Student: The target is the chromosome partitioning protein ParB from Alphaproteobacteria, possibly just one domain: MARNEPVQIHEISVDEIYVPAPRRKTLKDAKVEELAEDILENGQLRPIQVRLGKDRYVLIEGYHRLQACMSLGEKIIEAYIVQAKKF

The starting design is a 71-residue minibinder: SRELEEIARYHLEVNADLYRQFDEETARELMEAFREIVGAARSAAEGERLAKKFTVFLFKLLRAVQEAASQ

Modelled complex:
Amino acid sequence: MARNEPVQIHEISVDEIYVPAPRRKTLKDAKVEELAEDILENGQLRPIQVRLGKDRYVLIEGYHRLQACMSLGEKIIEAYIVQAKKF
Amino acid sequence: SRELEEIARYHLEVNADLYRQFDEETARELMEAFREIVGAARSAAEGERLAKKFTVFLFKLLRAVQEAASQ
Repeated sequence: MARNEPVQIHEISVDEIYVPAPRRKTLKDAKVEELAEDILENGQLRPIQVRLGKDRYVLIEGYHRLQACMSLGEKIIEAYIVQAKKF
Repeated sequence: SRELEEIARYHLEVNADLYRQFDEETARELMEAFREIVGAARSAAEGERLAKKFTVFLFKLLRAVQEAASQ
């Protein structure tokens, strides 16, 4: 069941986010364009998900949002920092 | 100004892969146009806004070129 506890949104530097190789295979596409245009016009963005890595955050979810923000020249992005649980 | 130059440099750095999706001559022309537009900005805030608009323009242009090539 989803918990109703407040989830903390963090503002982190895009330079501190590592994108694993499998996610890097996603190329720029119409989805990144839509997100970039939406961010430019409305300024609202669903936070990405990262986990804490050894010396950097590791992207879990939100590759297209991250790419859109970076392409627009944003240096900070909103993220949830999630636990690194392996199943 | 220095601020405008940094805005332009950062944009070109983070979007290098996007520019690479155009042919070389087109990419060169787009980068030159970008530098001219941002270099003419009257403030850093205007420069940032223009750079963001140019980014959206680049995505739209790339999509149009790709769609034309697929017909």

How does it sit?

Tutor: Its third helix lies against the target. Binder Val56 and Phe59 pack there, while Lys52, Lys60 and Arg63 form salt bridges with target Glu74, Glu37 and Glu33, respectively. From helix 1, Tyr10 rests on target Gly73 and Lys75, and Asn15 hydrogen-bonds to target Ser71. All structures and binding effects here are computed, not measured, and may be mistaken.

Student: What does the first step, Arg63Gln in the binder, do?

Tutor: Predicted binding is greatly reduced. The salt bridge to target Glu33 disappears, and the shorter, neutral glutamine only grazes target Ala30 and Glu33.

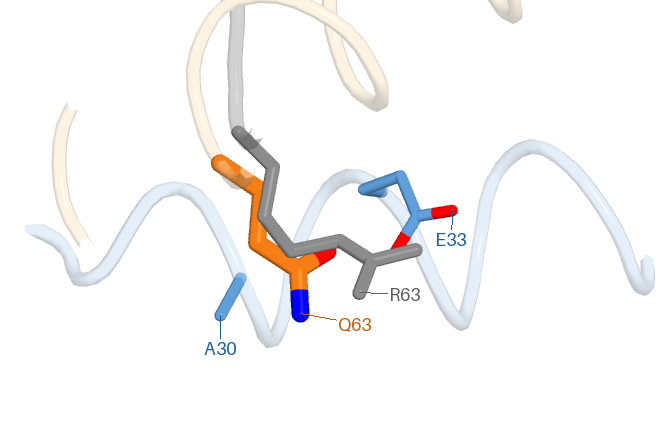
Arg63Gln near target Ala30 and Glu33, with the old side chain gray, the new one orange and target residues blue. Here and below, any dashes link polar atoms that lie close in one sampled model; the text counts only contacts that most of the models share.

Student: And Asp17Trp + Val56Asn?

Tutor: The pair is predicted to be strongly deleterious, leaving no reliable pose. Asp17, in helix 1, has no steady target contact, whereas Val56 packs against target Ala36 and Glu37. Polar asparagine may suit that spot poorly, but neither mutation is tested alone.

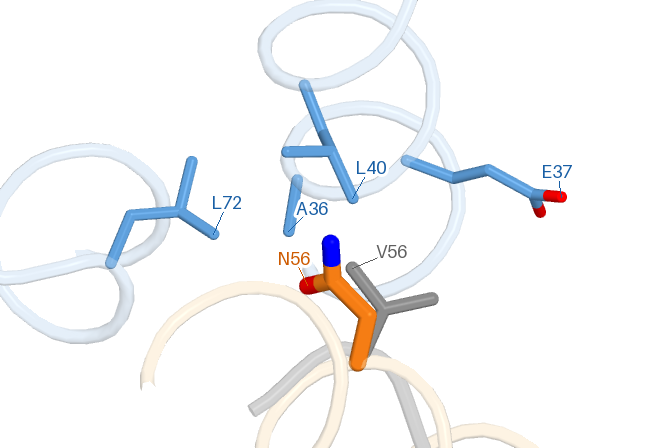
Val56Asn, overlaid on the earlier pose, with target Ala36, Glu37, Leu40 and Leu72.

Student: What about Ala45Arg?

Tutor: Predicted binding is essentially unchanged. Neither residue at this helix 3 position steadily touches the target, so the starting design remains the current lead.

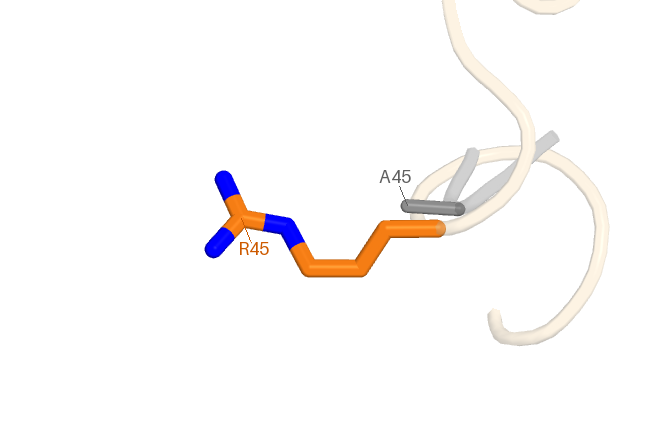
Ala45Arg, with no target residue close enough to draw.

Student: How does Arg63Met fare?

Tutor: It is far less likely to bind, by the model, and its placement is uncertain. Methionine is long but uncharged, so length apparently cannot replace the salt bridge to target Glu33.

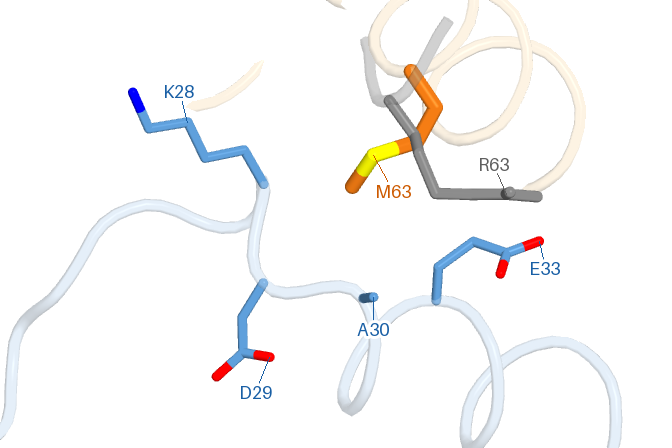
Arg63Met beside target Lys28, Asp29, Ala30 and Glu33.

Student: And Leu58Ala?

Tutor: Predicted binding is improved, making this the current lead. Neither side chain has a steady target contact. Elsewhere, binder Lys60 gains a salt bridge to target Glu33, while Thr55 loses its hydrogen bond to the target's Ser71 backbone and its packing on Leu72. Helix 3 may settle differently, but the contacts don't clearly explain the gain.

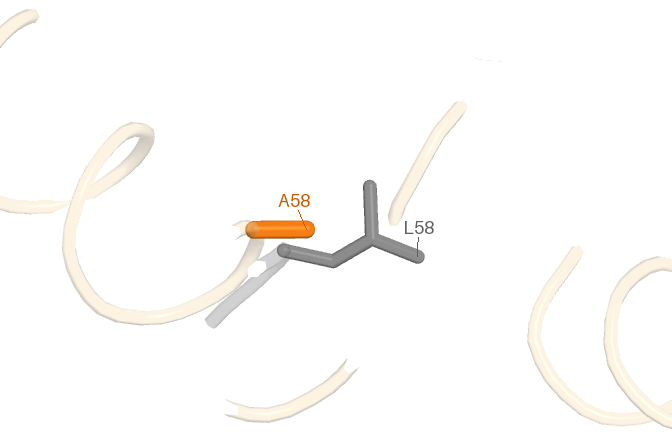
Leu58Ala, with no target residue within drawing range.

Student: What happens with Val56Tyr?

Tutor: It is predicted to destabilize the complex severely, and no dependable pose emerges. Valine fits against target Ala36 and Glu37, where a large aromatic ring probably lacks room.

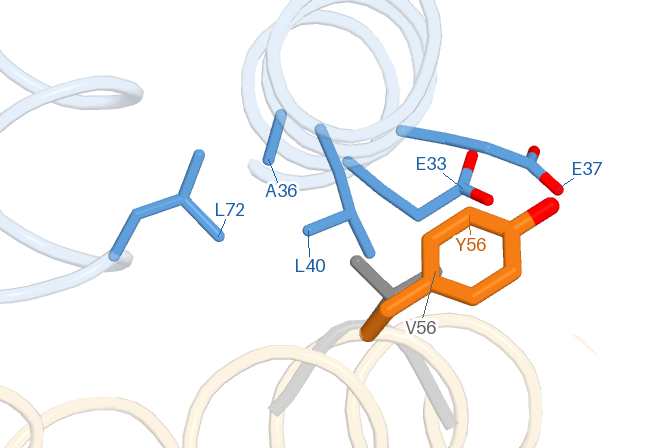
Val56Tyr, overlaid on the earlier pose, with target Glu33, Ala36, Glu37, Leu40 and Leu72.

Student: And Phe59Ile?

Tutor: This variant is predicted to bind much more weakly, with no trustworthy placement. Phenylalanine spans target Val32, Glu33 and Ser71. Isoleucine is also hydrophobic, but presumably lacks the ring's reach and flat face.

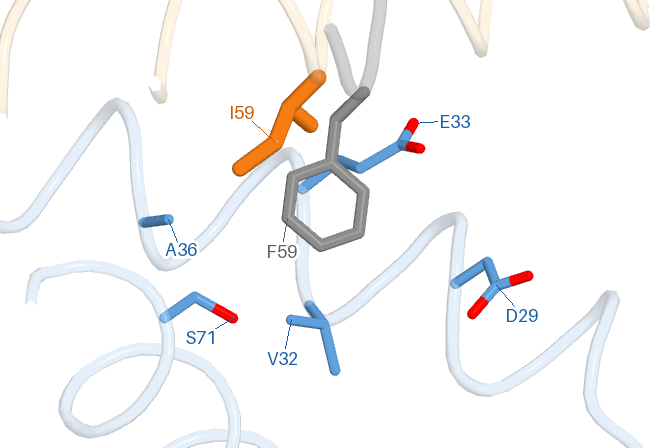
Phe59Ile among target Asp29, Val32, Glu33, Ala36 and Ser71.

Student: What does Val14Leu do?

Tutor: Predicted binding is sharply reduced, and the pose becomes uncertain. Val14, in helix 1, only brushes target Met70, so its contacts explain little. Leucine might crowd the interface or disturb the binder's own packing.

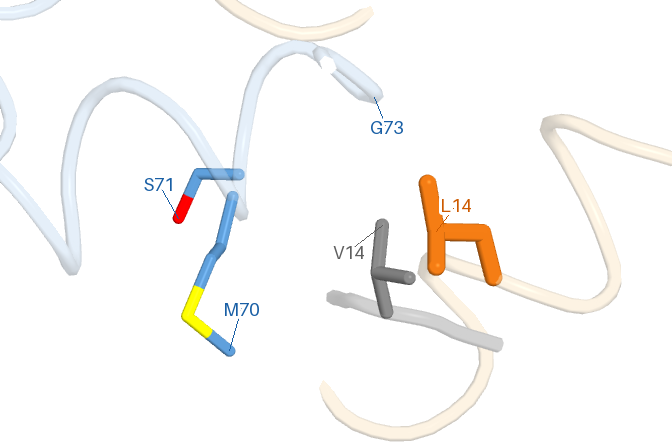
Val14Leu near target Met70, Ser71 and Gly73.

Student: How about Asp23Ser + Gln66Arg?

Tutor: Together they are predicted to be beneficial, and both enter the current lead. Loop position 23 has no steady target contact before or after. On helix 3, Arg66 forms a salt bridge with target Asp29, where glutamine made no lasting contact. That plausibly helps, although this step cannot separate the two mutations.

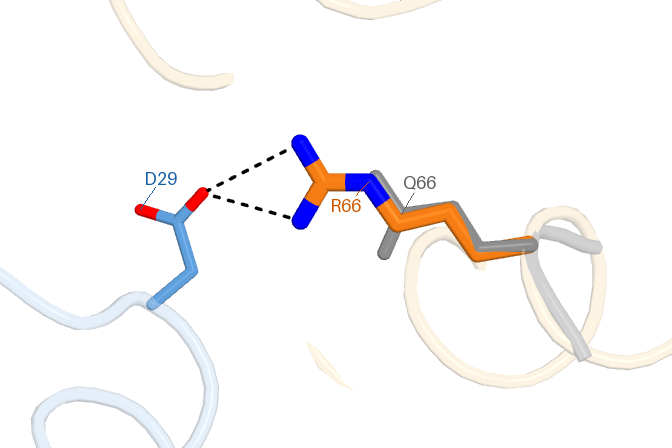
Gln66Arg with target Asp29.

Student: And Thr55Gln?

Tutor: The model makes binding much less likely. Threonine packs on target Ser71, which glutamine hardly reaches. Binder Asn15 also loses a hydrogen bond to that serine, Gln21 its hydrogen bond to target Asp29, and Lys60 its bridge to target Glu33. The longer side chain may push the interface out of alignment.

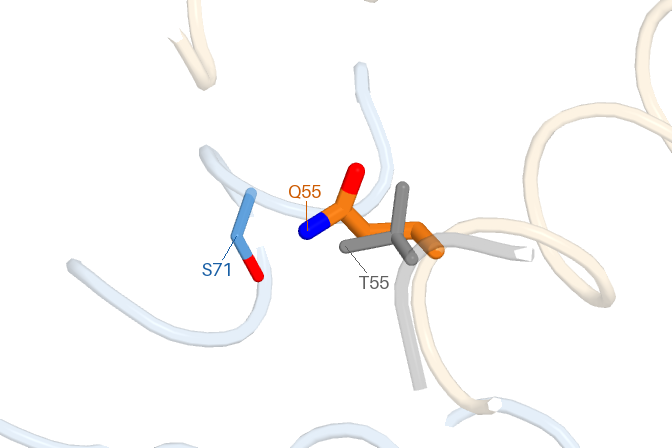
Thr55Gln with target Ser71.

Student: What about Leu62Met?

Tutor: It is predicted to be neutral and isn't kept. Leucine only skims target Asp29, and methionine makes no steady contact, so little seems at stake.

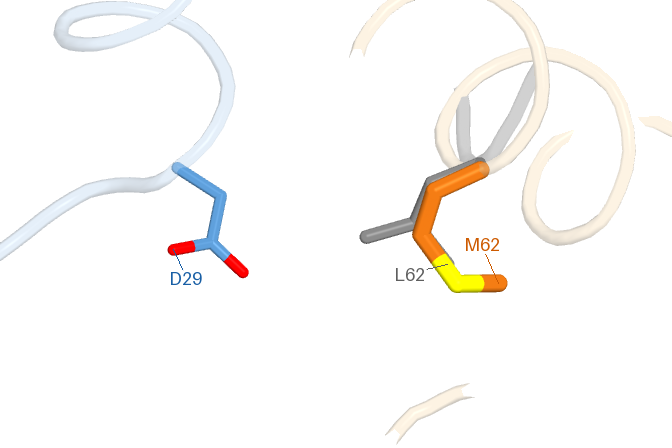
Leu62Met near target Asp29.

Student: And Lys53Arg?

Tutor: Predicted binding stays about the same, so Lys53 remains. Arginine trades packing on target Leu40 for a salt bridge with target Glu41. A new bridge need not bring a net gain.

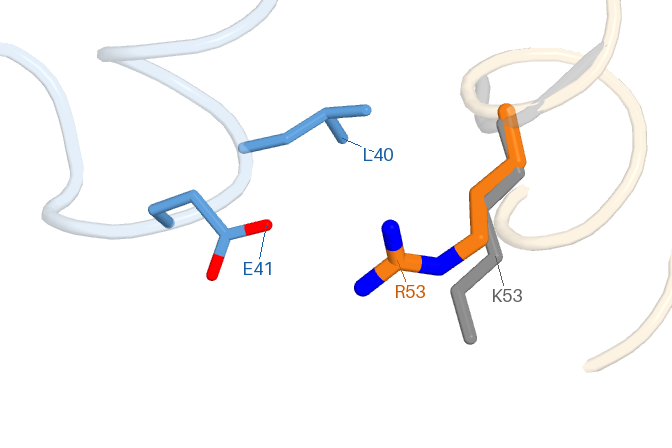
Lys53Arg beside target Leu40 and Glu41.

Student: What comes of Gln21Lys?

Tutor: It is predicted to stabilize the complex and joins the current lead. From helix 1, glutamine hydrogen-bonds to target Asp29; lysine both packs against it and forms a salt bridge. A positive charge likely suits this acidic spot better.

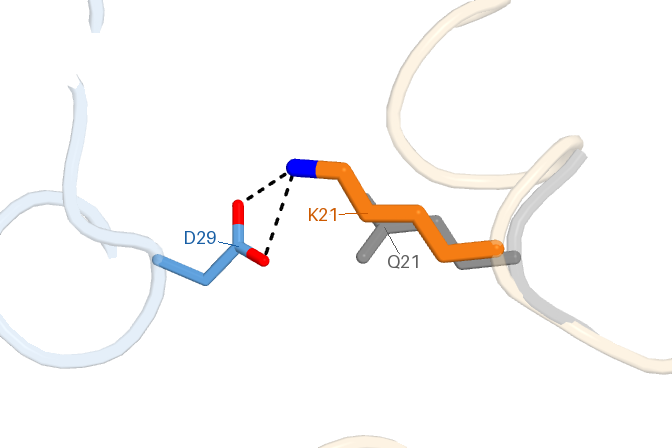
Gln21Lys with target Asp29.

Student: And Lys52Phe?

Tutor: The model predicts far weaker binding and finds no convincing pose. Lysine lays its hydrocarbon stem on target Leu40 and Leu72 while its charged tip pairs with target Glu74. Phenylalanine cannot make that bridge and may be too wide.

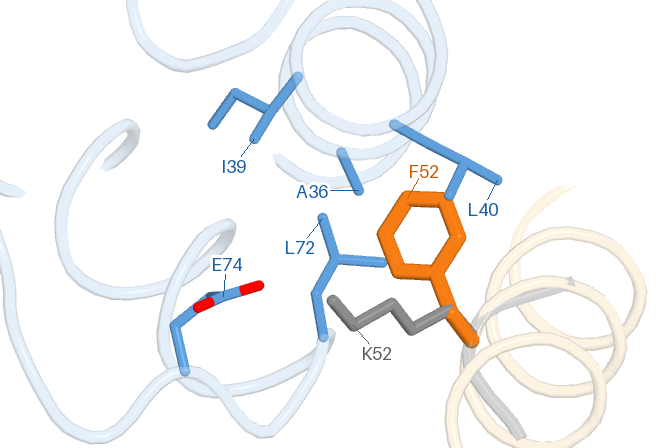
Lys52Phe, overlaid on the earlier pose, with target Ala36, Ile39, Leu40, Leu72 and Glu74.

Student: How does Lys53Phe + Arg63Tyr fare?

Tutor: The combination is predicted to be highly deleterious. Phe53 packs on target Leu40, which lysine only grazes in the current lead. Tyr63 rests on target Ala30, giving up arginine's packing and salt bridge with target Glu33. That loss fits the other Arg63 replacements, though Phe53 could contribute too.

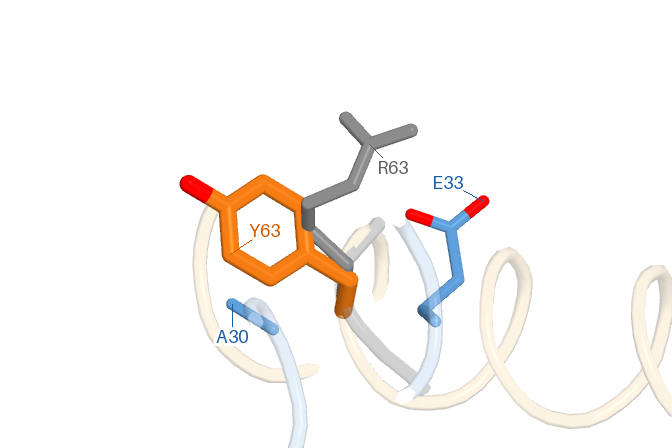
Arg63Tyr near target Ala30 and Glu33.

Student: What about Arg66Lys?

Tutor: Predicted binding is effectively unchanged, and Arg66 stays. Lysine preserves the bridge to target Asp29, suggesting either positive side chain serves.

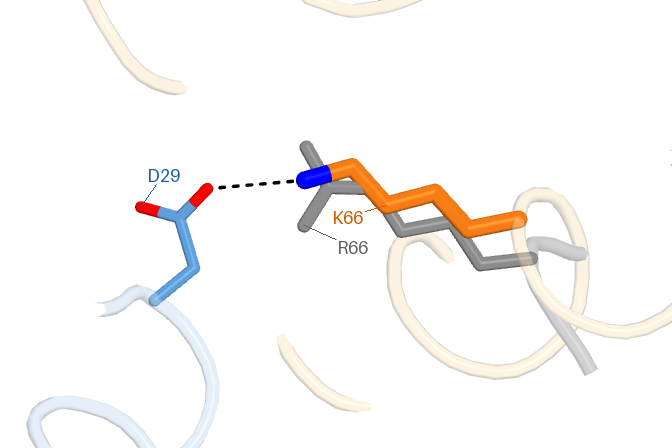
Arg66Lys with target Asp29.

Student: And Lys52Gln + Arg66Glu?

Tutor: Predicted binding is reduced. Gln52 keeps the packing on target Leu40 and Leu72 and hydrogen-bonds to the latter's backbone, but loses the bridge to target Glu74. Glu66 loses contact with target Asp29, which may repel it. With two bridges gone together, neither mutation can take all the blame.

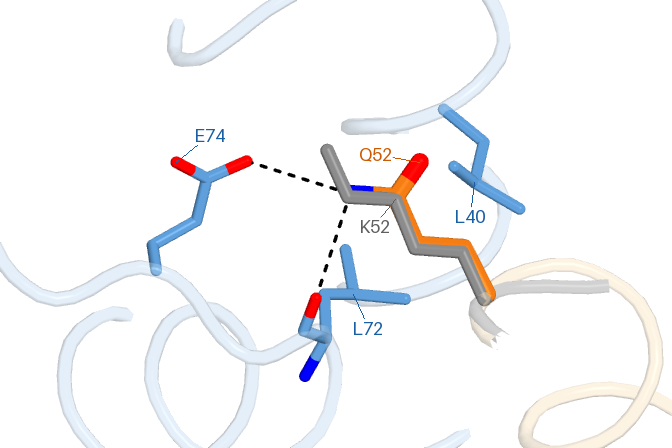
Lys52Gln beside target Leu40, Leu72 and Glu74.

Student: What does Phe59Met + Lys60Pro do?

Tutor: It is predicted to destabilize the complex greatly. Met59 packs on target Glu33 and Ala36, giving up Val32 and Ser71. Pro60 loses lysine's bridges to target Glu33 and Glu37, and proline tends to disrupt helices. Binder Lys21 also stops packing on target Asp29, and Arg66 loses its bridge there. Either mutation could be responsible.

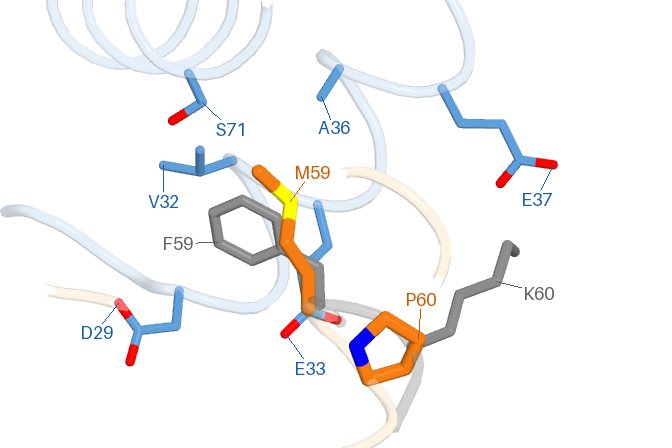
Phe59Met + Lys60Pro with target Asp29, Val32, Glu33, Ala36, Glu37 and Ser71.

Student: Which design is best overall?

Tutor: The one carrying Gln21Lys + Asp23Ser + Leu58Ala + Gln66Arg. It is predicted to bind far more tightly than the start, with a confidently modelled interface.

Its sequence is: SRELEEIARYHLEVNADLYRKFSEETARELMEAFREIVGAARSAAEGERLAKKFTVFAFKLLRAVREAASQ

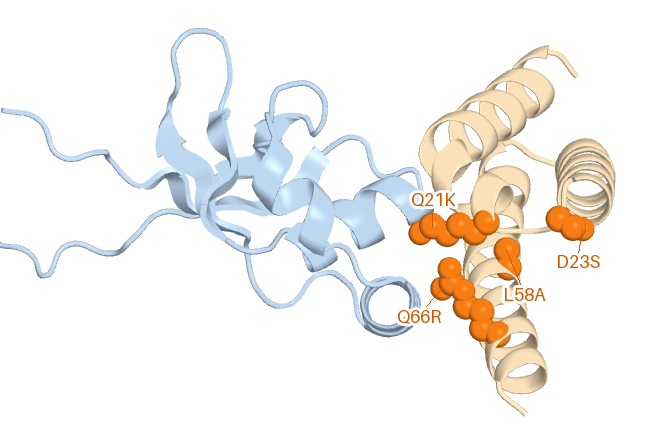
The final complex, with the target pale blue, the binder pale orange and side chains changed from the start as orange spheres.

Student: So what does this target want from a binder?

Tutor: The predictions favor positive side chains facing its acidic residues: binder Lys21 and arginine or lysine at 66 for target Asp29, Arg63 for target Glu33, Lys60 for target Glu33 and Glu37, and Lys52 for target Glu74.

Between these charges, they favor a close fit: aromatic Phe59 against target Val32, Glu33 and Ser71, compact Val56 against target Ala36 and Glu37, and small Thr55 against target Ser71. Binder Tyr10, His11 and Asn15 hold the target's stretch from Ser71 to Lys75, though none is varied here.

They argue against removing the charge at binder position 63, putting bulkier residues at 14, 52, 55 or 56, or replacing the ring at 59. Glutamate at 66 and proline at 60 also look unwise, though each appears only in a paired mutation.